Designing an antibody Fv against a bacterial reactive intermediate/imine deaminase

Target sequence: MVAGELVFTSGQIGIDPKTSEMVEGGFEAQAEQVLRNLAAVLEAAGSDMSQVLKTTVFLADMDDFNKMNEIYRRHFKEDPPARSTVQVARLPRNARIEIEAVALVRK

Starting binder, with heavy (HC) and light (LC) chains each numbered sequentially: VH: QVQLVQSGAEVKKPGASVKVSCKASGYTLDNSYINWVRQAPGQGLEWMGLIDTYLGTTNYAQKLQGRVTMTTDTSTSTAYMELRSLRSDDTAVYYCARRPANSSEYYWGQGTLVTVSS VL: DIQMTQSPSSLSASVGDRVTITCKASQNIGTALGWYQQKPGKAPKRLIYSNKPVNSGVPSRFSGSGSGTEFTLTISNLQPEDFATYYCQQGYTYPKTFGQGTKLEIK

Here is the predicted structure of the unmutated complex.
């Protein structure tokens, strides 16, 4: 959704866009795919990862927090967005991680 | 212990149809990908397609498009594969293989021999 | 469709040997490749996906490597139960094609 100068993404889970299947390989594979999907959705909306102002990270298990941080850090290098991280009872498709973002439209 | 039990061997004539069942014992098939794989005698494995039990969507190998239907009945925890317009080169052992959405592991049925002969 | 070509078609080896089986994809599939073992009269069994064992029951003597178009299954310290036919399968896109198989026989 684009509202004025802002883009609001839906929550992204680790679905491979080529097959529409949940990626194999556990938490790390899902986290990588989530961030790639987020980047793709932002690009399609006239934004990019550098324009993200806020993320919300949903974890199925907070014990994955350190793994999430390591992967997340590689995708948000300069001036990282504000972030909230919470554990939830369950995510769609029993995913291990879901991320949504608010970003600026480029220009 | 999760087991997939398939229906028994079948002998068919060319032009007939076959419907193979694959039942999860004591468990539901929810949130899984049910693959169907066949193997002609003395030959390698051929992926036929799958059904996503969460969305109900299917993907079939192009060579089988139009002749195959894959379904599930979640109330009985059973997946089905129907192959129509059978030919002699459809003679094979047919396997179902379940991949839970959060796993790289496959759980296989024991296989169902379908023989197509005139 | 992505063509998967295995080599060799068959090989003979002795208990204790180290063997390698290769699989070549007709296009780049990243690391989306699985290795399967099948014994006569039995259903296949998935051992490895994306170069990682699929569960803790997979003996450590099995290892996968490769990315892009060329992949290798290595079996170290070959055991009597390892004599079987091995298949690769790409999981990159539909249809999820198999290689033609490699029969590993006792010398």
């Amino acid at each position: 959704m684009v509202a004025g100068e802002l883009v609001f993404t839906s929550g992204q889970i680790g679905i491979d866009p080529k097959t529409s299947e949940m990626v194999e390989g556990g938490f790390e594979a899902q986290a990588e795919q989530v961030l790639r999907n987020l980047a793709a959705v932002l690009e399609a909306a006239g934004s990019d990862m550098s324009q993200v102002l806020k993320t919300t990270v949903f974890l199925a298990d907070m014990d994955d927090f350190n793994k999430m941080n390591e992967i997340y850090r590689r995708h948000f290098k300069e001036d990282p967005p504000a972030r909230s991280t919470v554990q939830v009872a369950r995510l769609p498709r029993n995913a291990r991680i879901e991320i949504e973002a608010v970003a600026l439209v480029r220009k | 212990q999760v087991q997939l039990v398939q229906s028994g061997a079948e002998v068919k004539k060319p032009g007939a149809s076959v419907k193979v069942s694959c039942k999860a014992s004591g468990y539901t098939l929810d949130n899984s990908y049910i693959n169907w794989v066949r193997q002609a005698p003395g030959q390698g494995l051929e992926w036929m397609g799958l059904i996503d039990t969460y969305l109900g969507t299917t993907n079939y190998a192009q060579k089988l498009q139009g002749r195959v239907t894959m379904t599930t009945d979640t109330s009985t925890s059973t997946a089905y594969m129907e192959l129509r317009s059978l030919r002699s080169d459809d003679t094979a052992v047919y396997y179902c293989a379940r991949r839970p959405a959060n796993s790289s592991e496959y759980y296989w049925g024991q296989g169902t021999l379908v023989t197509v002969s005139s | 469709d992505i063509q998967m070509t295995q080599s060799p078609s068959s090989l003979s080896a002795s208990v204790g040997d180290r063997v390698t089986i290769t699989c070549k994809a007709s296009q780049n599939i990243g690391t989306a490749l699985g290795w399967y073992q099948q014994k006569p009269g039995k259903a296949p069994k998935r051992l490895i996906y994306s170069n990682k064992p699929v569960n803790s029951g997979v003996p450590s003597r099995f290892s996968g490597s490769g990315s892009g178009t060329e992949f290798t299954l290595t079996i170290s310290n070959l055991q009597p139960e390892d004599f079987a036919t091995y298949y690769c399968q790409q999981g990159y896109t539909y249809p999820k094609t198999f290689g033609q198989g490699t029969k590993l026989e006792i010398k």

All structures and outcomes here are computed, not measured, with each effect drawn from comparing predicted interfaces.

Q: Might HC Y54W weaken predicted binding?

A: No, it looks equivalent. In CDR-H2, Tyr54 and its replacement both rest against target Arg93. Either aromatic face can cover an arginine, and the larger ring apparently adds little. The starting design remains the incumbent.

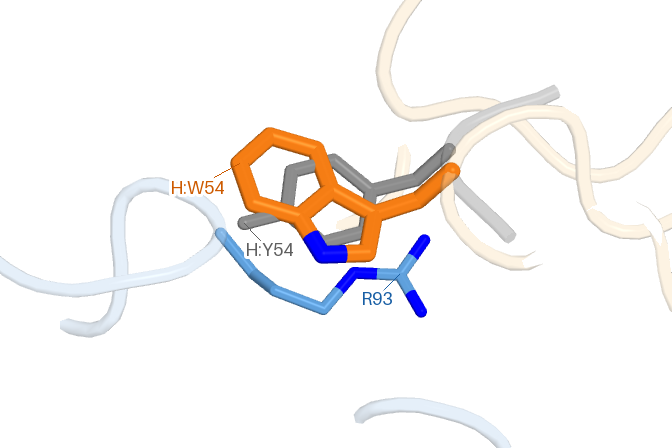
HC Y54W beside target Arg93, with the old side chain gray, the new one orange and the target blue. Here and below, any dashes link polar atoms that lie close in one sampled model; some don't hold up in repeat predictions, and the text doesn't count them.

Q: Would LC Y49N make the binder better?

A: Probably not; it looks unchanged. Framework Tyr49 lies against target Glu24, whereas Asn hydrogen-bonds to it. The two interactions seem to be an even trade, and Tyr49 stays.

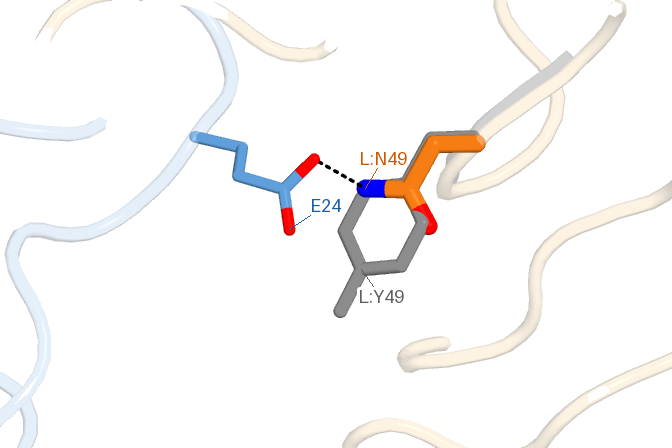
LC Y49N beside target Glu24.

Q: What would you expect from LC P53R?

A: Expect stronger binding, probably. Neither Pro nor Arg at this CDR-L2 position touches the target consistently. Elsewhere, HC Tyr33 gains packing against target Arg93, and HC Asn102 gains a hydrogen bond to that residue's backbone. The benefit may be indirect, though the contacts do not show how. This candidate becomes the incumbent.

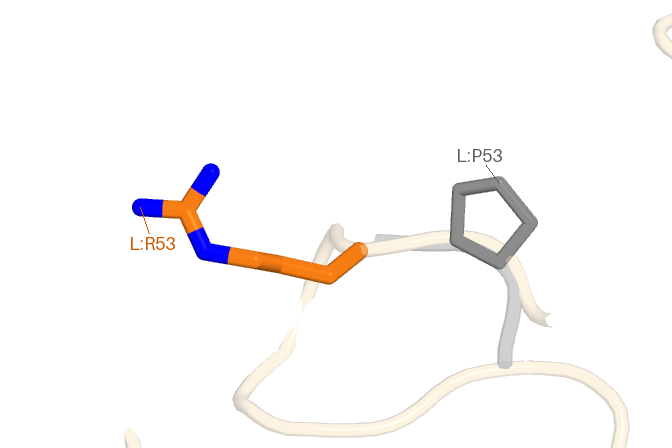
LC P53R, with the old binder overlaid on the new pose and no target residue near enough to draw.

Q: True or false: HC Y33D + HC N102Y strengthens predicted binding.

A: False; it is much weaker, and the model cannot place the binder reliably. In the incumbent, Tyr33 of CDR-H1 packs against target Glu21 and Arg93 and hydrogen-bonds to Arg93 and the Met22 backbone. Asn102 of CDR-H3 hydrogen-bonds to target Gln30 and the backbones of Arg93 and Asn94. Asp would bring negative charge near Glu21, while Tyr might crowd a compact polar site. Either could be responsible, and neither is kept.

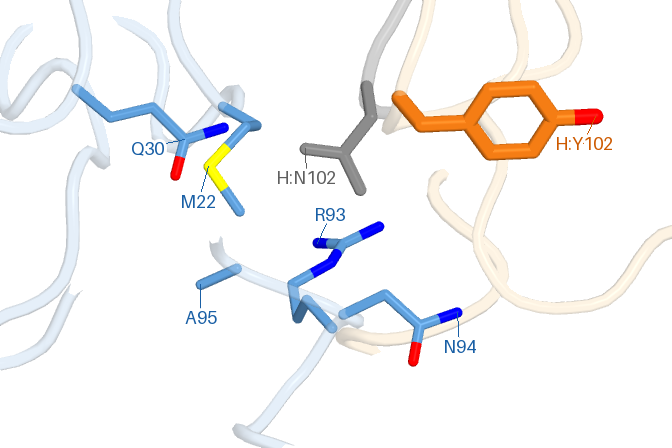
HC N102Y overlaid on the incumbent's pose, with target Met22, Gln30, Arg93, Asn94 and Ala95.

Q: Might LC Y92Q weaken predicted binding?

A: Yes, it does. Gln retains this CDR-L3 position's contact with target Lys18, and HC Ala101 gains packing against target Met22. Still, a flexible amide probably covers the lysine's long side chain less well than an aromatic ring. Tyr92 stays.

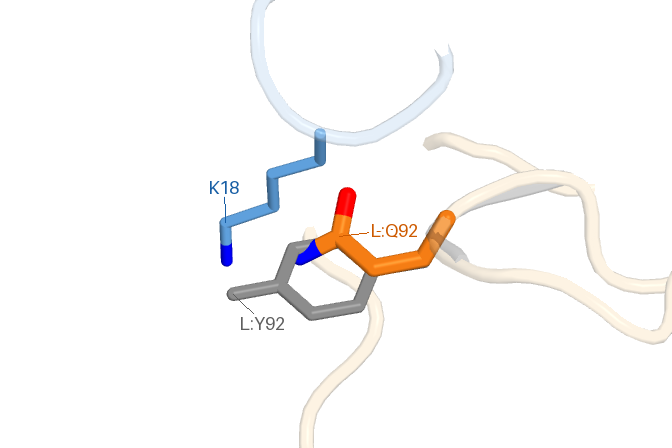
LC Y92Q beside target Lys18.

Q: Would HC Y33G + LC K96R make the binder better?

A: Probably not; it looks far worse, and the binder docks differently. Gly loses all of Tyr33's contacts and only grazes target Glu24. In CDR-L3, Lys96's salt bridge to target Glu21 gives way to a hydrogen bond from Arg to the target's Met22 backbone. Keeping the positive charge does not preserve the pairing here, although the two edits cannot be judged separately. Both are dropped.

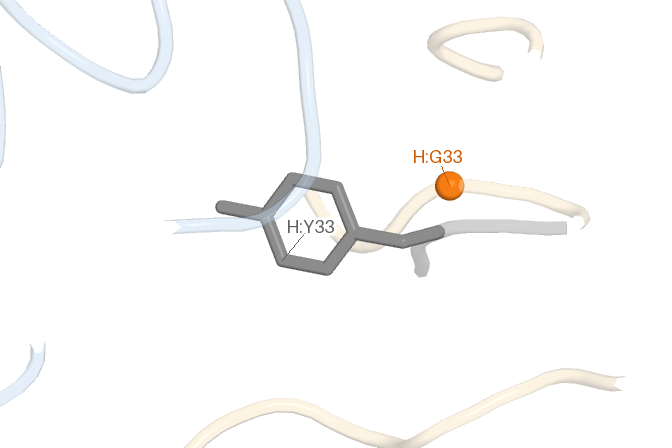
HC Y33G, with the old binder overlaid on the new pose and no target residue near enough to draw.

Q: What would you expect from HC S104D + LC G91N?

A: Expect stronger binding, probably. In CDR-H3, Asp104 keeps Ser's packing against target Glu24 and adds a hydrogen bond to the Gly25 backbone. In CDR-L3, Gly91 only brushes target Thr19, while Asn also brushes Glu21 and Glu24.

HC Asn102 gains packing against target Asn94 and Arg96 but loses its bond to the Arg93 backbone. Asp104 also puts a like charge near Glu24, and HC Arg99 loses its salt bridge to that residue. The new contacts apparently outweigh these costs, though neither edit can claim the credit alone. Both enter the incumbent.

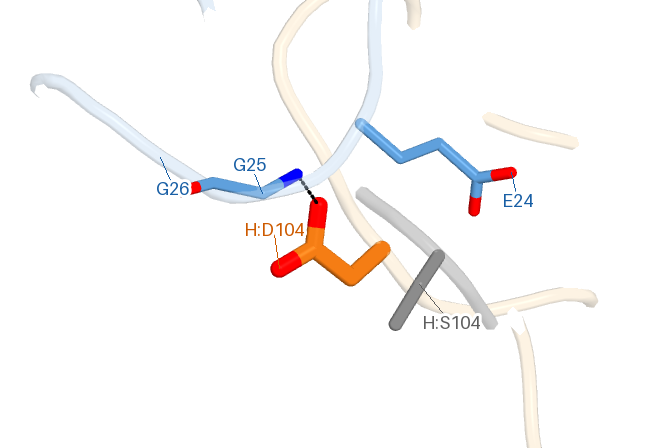
HC S104D with target Glu24, Gly25 and Gly26.

Q: True or false: HC L55G + HC R99Q + HC N102F strengthens predicted binding.

A: False; it falls sharply, with no dependable docking arrangement. Leu55 in CDR-H2 only skims target Arg93, but Arg99 in CDR-H3 forms a salt bridge with target Glu21, bonds to the Met22 backbone and lies against Glu24. Gln lacks its charge, and Phe cannot make Asn102's side-chain hydrogen bonds. These losses plausibly contribute, and the incumbent stands.

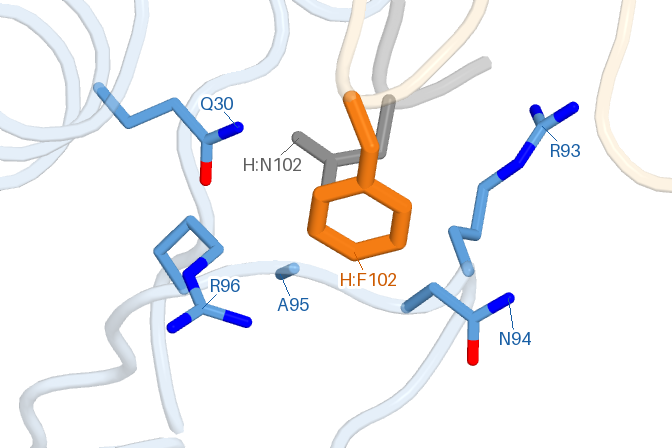
HC N102F overlaid on the incumbent's pose, with target Gln30 and Arg93 through Arg96.

Q: Might HC Y33N + HC L50I + HC R99K weaken predicted binding?

A: Yes, greatly, and the binder's placement becomes uncertain. Leu50 in CDR-H2 has only marginal contact with target Glu21. Asn is probably too short to span target Glu21, Met22 and Arg93 as Tyr33 does, and Lys keeps Arg99's charge but offers fewer hydrogen-bonding options. The blame cannot be divided, and all three are discarded.

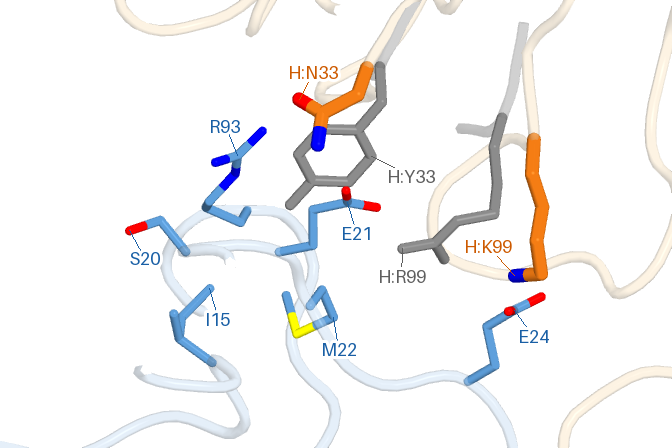
HC Y33N + HC R99K overlaid on the incumbent's pose, with target Ile15, Ser20, Glu21, Met22, Glu24 and Arg93.

Q: Would HC S32G + HC Y33G make the binder better?

A: Probably not; it looks far worse, with no trustworthy pose. Ser32 has little contact beyond a light touch on target Arg93, so losing Tyr33's ring and hydroxyl is the likelier cause. Adjacent glycines could also loosen CDR-H1. The incumbent stays.

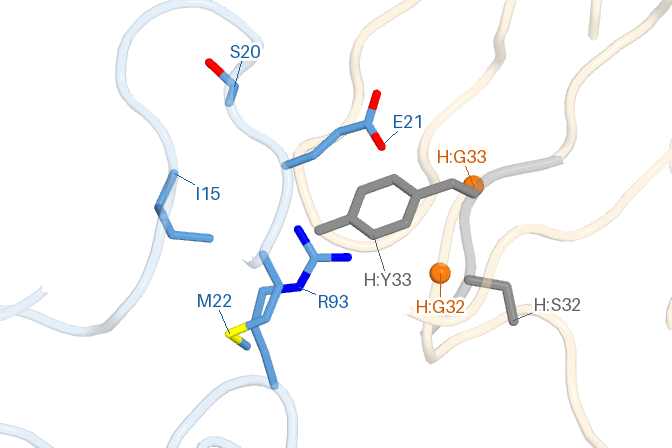
HC S32G + HC Y33G overlaid on the incumbent's pose, with target Ile15, Ser20, Glu21, Met22 and Arg93.

Q: What would you expect from HC N102D + LC Y94S + LC P95Q?

A: Expect stronger binding, probably. Asp102 packs against and hydrogen-bonds to target Asn94, giving up Asn's contacts with Gln30 and Arg96. In CDR-L3, Tyr94's contacts with target Thr19 and Glu21 are replaced by a backbone-to-backbone hydrogen bond between Ser94 and target Lys18. Neither Pro nor Gln at LC 95 makes lasting contact.

A smaller side chain and the loss of proline may let the loop settle differently, and Asp may suit the nearby target arginines, but the contacts alone do not explain the gain. All three are carried forward.

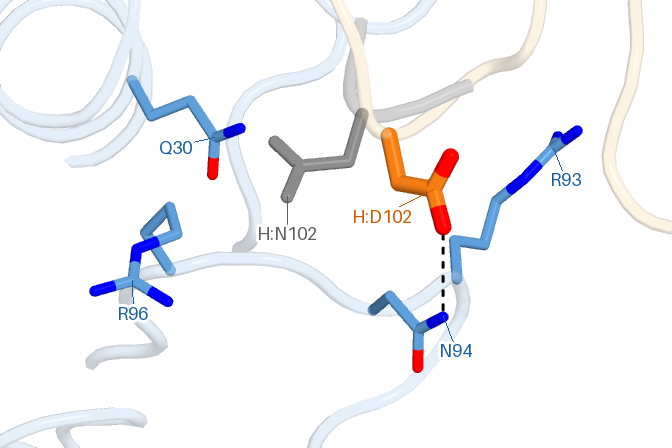
HC N102D with target Gln30, Arg93, Asn94 and Arg96.

Q: True or false: HC L55I + LC A32K + LC N55D strengthens predicted binding.

A: False; it is essentially unchanged. Lys32 in CDR-L1 forms a salt bridge with target Asp16, where Ala had no regular contact. However, LC Ser94 loses its backbone bond to target Lys18, and HC Ile55 loses Leu's faint touch on target Arg93. LC 55, in CDR-L2, stays clear of the target either way. Gains and losses may cancel, and the incumbent remains.

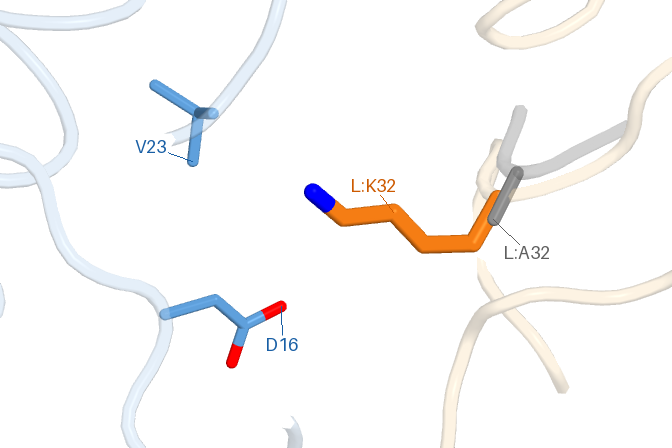
LC A32K with target Asp16 and Val23.

Q: Might HC L55I + HC A101S + LC V54T weaken predicted binding?

A: No, it is about equivalent. Ile55 skims target Arg93 as Leu does, Ser101 in CDR-H3 skims target Met22 and Arg93 as Ala does, and LC 54 in CDR-L2 engages nothing steadily. HC Asn31 loses a hydrogen bond to Arg93 and HC Tyr33 its packing there, at little apparent cost. These modest, peripheral edits seem tolerated but are not kept.

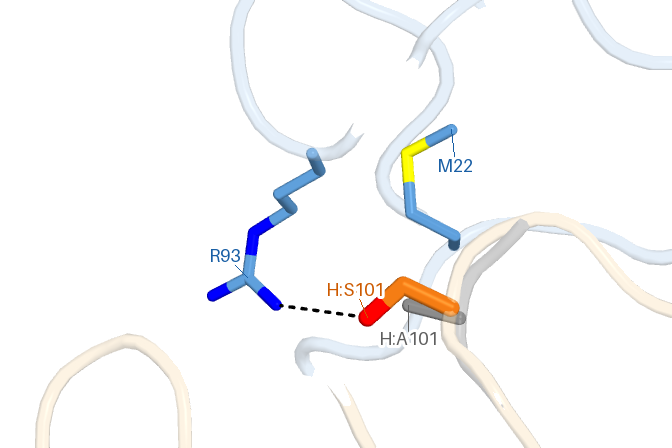
HC A101S with target Met22 and Arg93.

Q: Would HC D102W + LC Y92W make the binder better?

A: Probably not; it looks far worse, and the binder shifts. Trp102 only glances off target Asn94, losing Asp's hydrogen bond and packing. Trp92 still lies against target Lys18, but LC Ser94's backbone bond to that residue disappears. Bulk at HC 102 is a plausible cause, though Trp92 may contribute. Both are dropped.

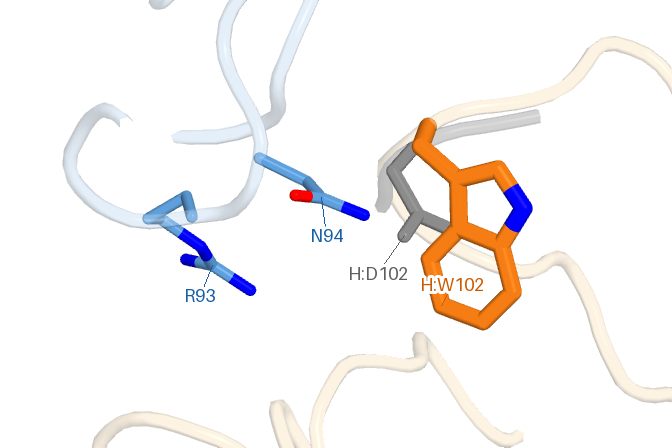
HC D102W with target Arg93 and Asn94.

Q: What would you expect from LC Y92F?

A: Expect roughly unchanged binding. Phe rests against target Lys18 just as Tyr does. Together with the decline for Gln, this suggests that the ring matters more than the hydroxyl. Tyr92 stays.

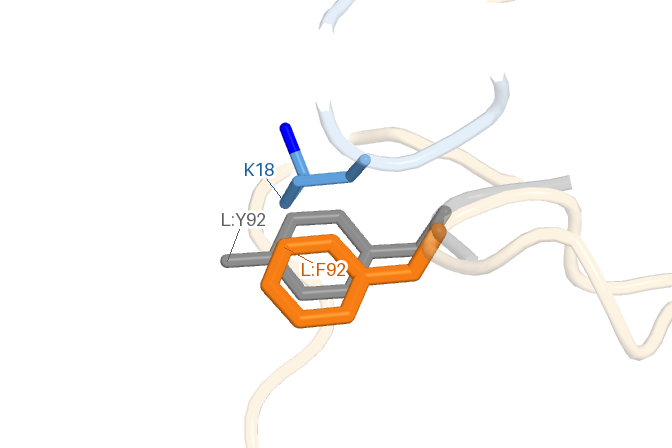
LC Y92F beside target Lys18.

The best design carries HC N102D + HC S104D + LC P53R + LC G91N + LC Y94S + LC P95Q. It is predicted to bind far better than the starting design, with a confidently modelled interface in which LC Arg53 now lies against target Gly25.

Final sequence: VH: QVQLVQSGAEVKKPGASVKVSCKASGYTLDNSYINWVRQAPGQGLEWMGLIDTYLGTTNYAQKLQGRVTMTTDTSTSTAYMELRSLRSDDTAVYYCARRPADSDEYYWGQGTLVTVSS VL: DIQMTQSPSSLSASVGDRVTITCKASQNIGTALGWYQQKPGKAPKRLIYSNKRVNSGVPSRFSGSGSGTEFTLTISNLQPEDFATYYCQQNYTSQKTFGQGTKLEIK

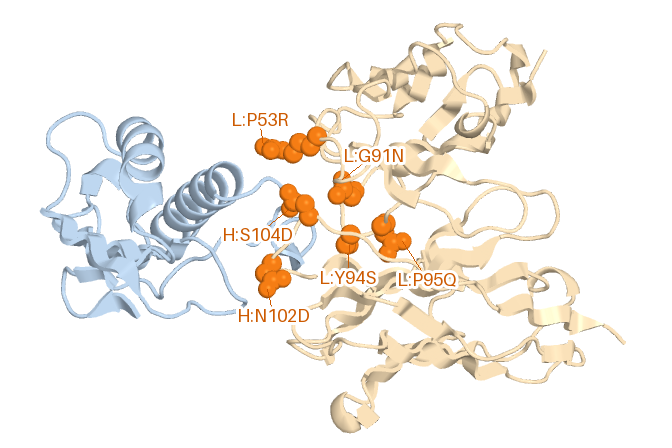
The final complex, with the target pale blue, the binder pale orange and side chains differing from the start as orange spheres.

The predictions favor a binder that joins two parts of the target, the stretch from Lys18 to Gly25 and the loop carrying Arg93 and Asn94. HC Tyr33 spans both with its large, polar aromatic side chain. Around target Arg93, the favored arrangement has hydrogen bonds from HC Asn31, negative charge from HC Asp52 and an aromatic at HC 54, either Tyr or Trp. Target Glu21 pairs with the positive HC Arg99 and LC Lys96, and target Glu24 with LC Arg46.

Small polar residues appear to suit HC 102 and HC 104, where Asp bonds to target Asn94 and the Gly25 backbone, respectively. Target Lys18 is well served by Tyr or Phe at LC 92, alongside a backbone bond from LC Ser94. Arg is favored over Pro at LC 53.

The predictions argue against Gln at LC 92. They also discourage shrinking HC Tyr33, placing an aromatic at HC 102, or replacing HC Arg99 or LC Lys96, although those warnings all come from candidates with several edits.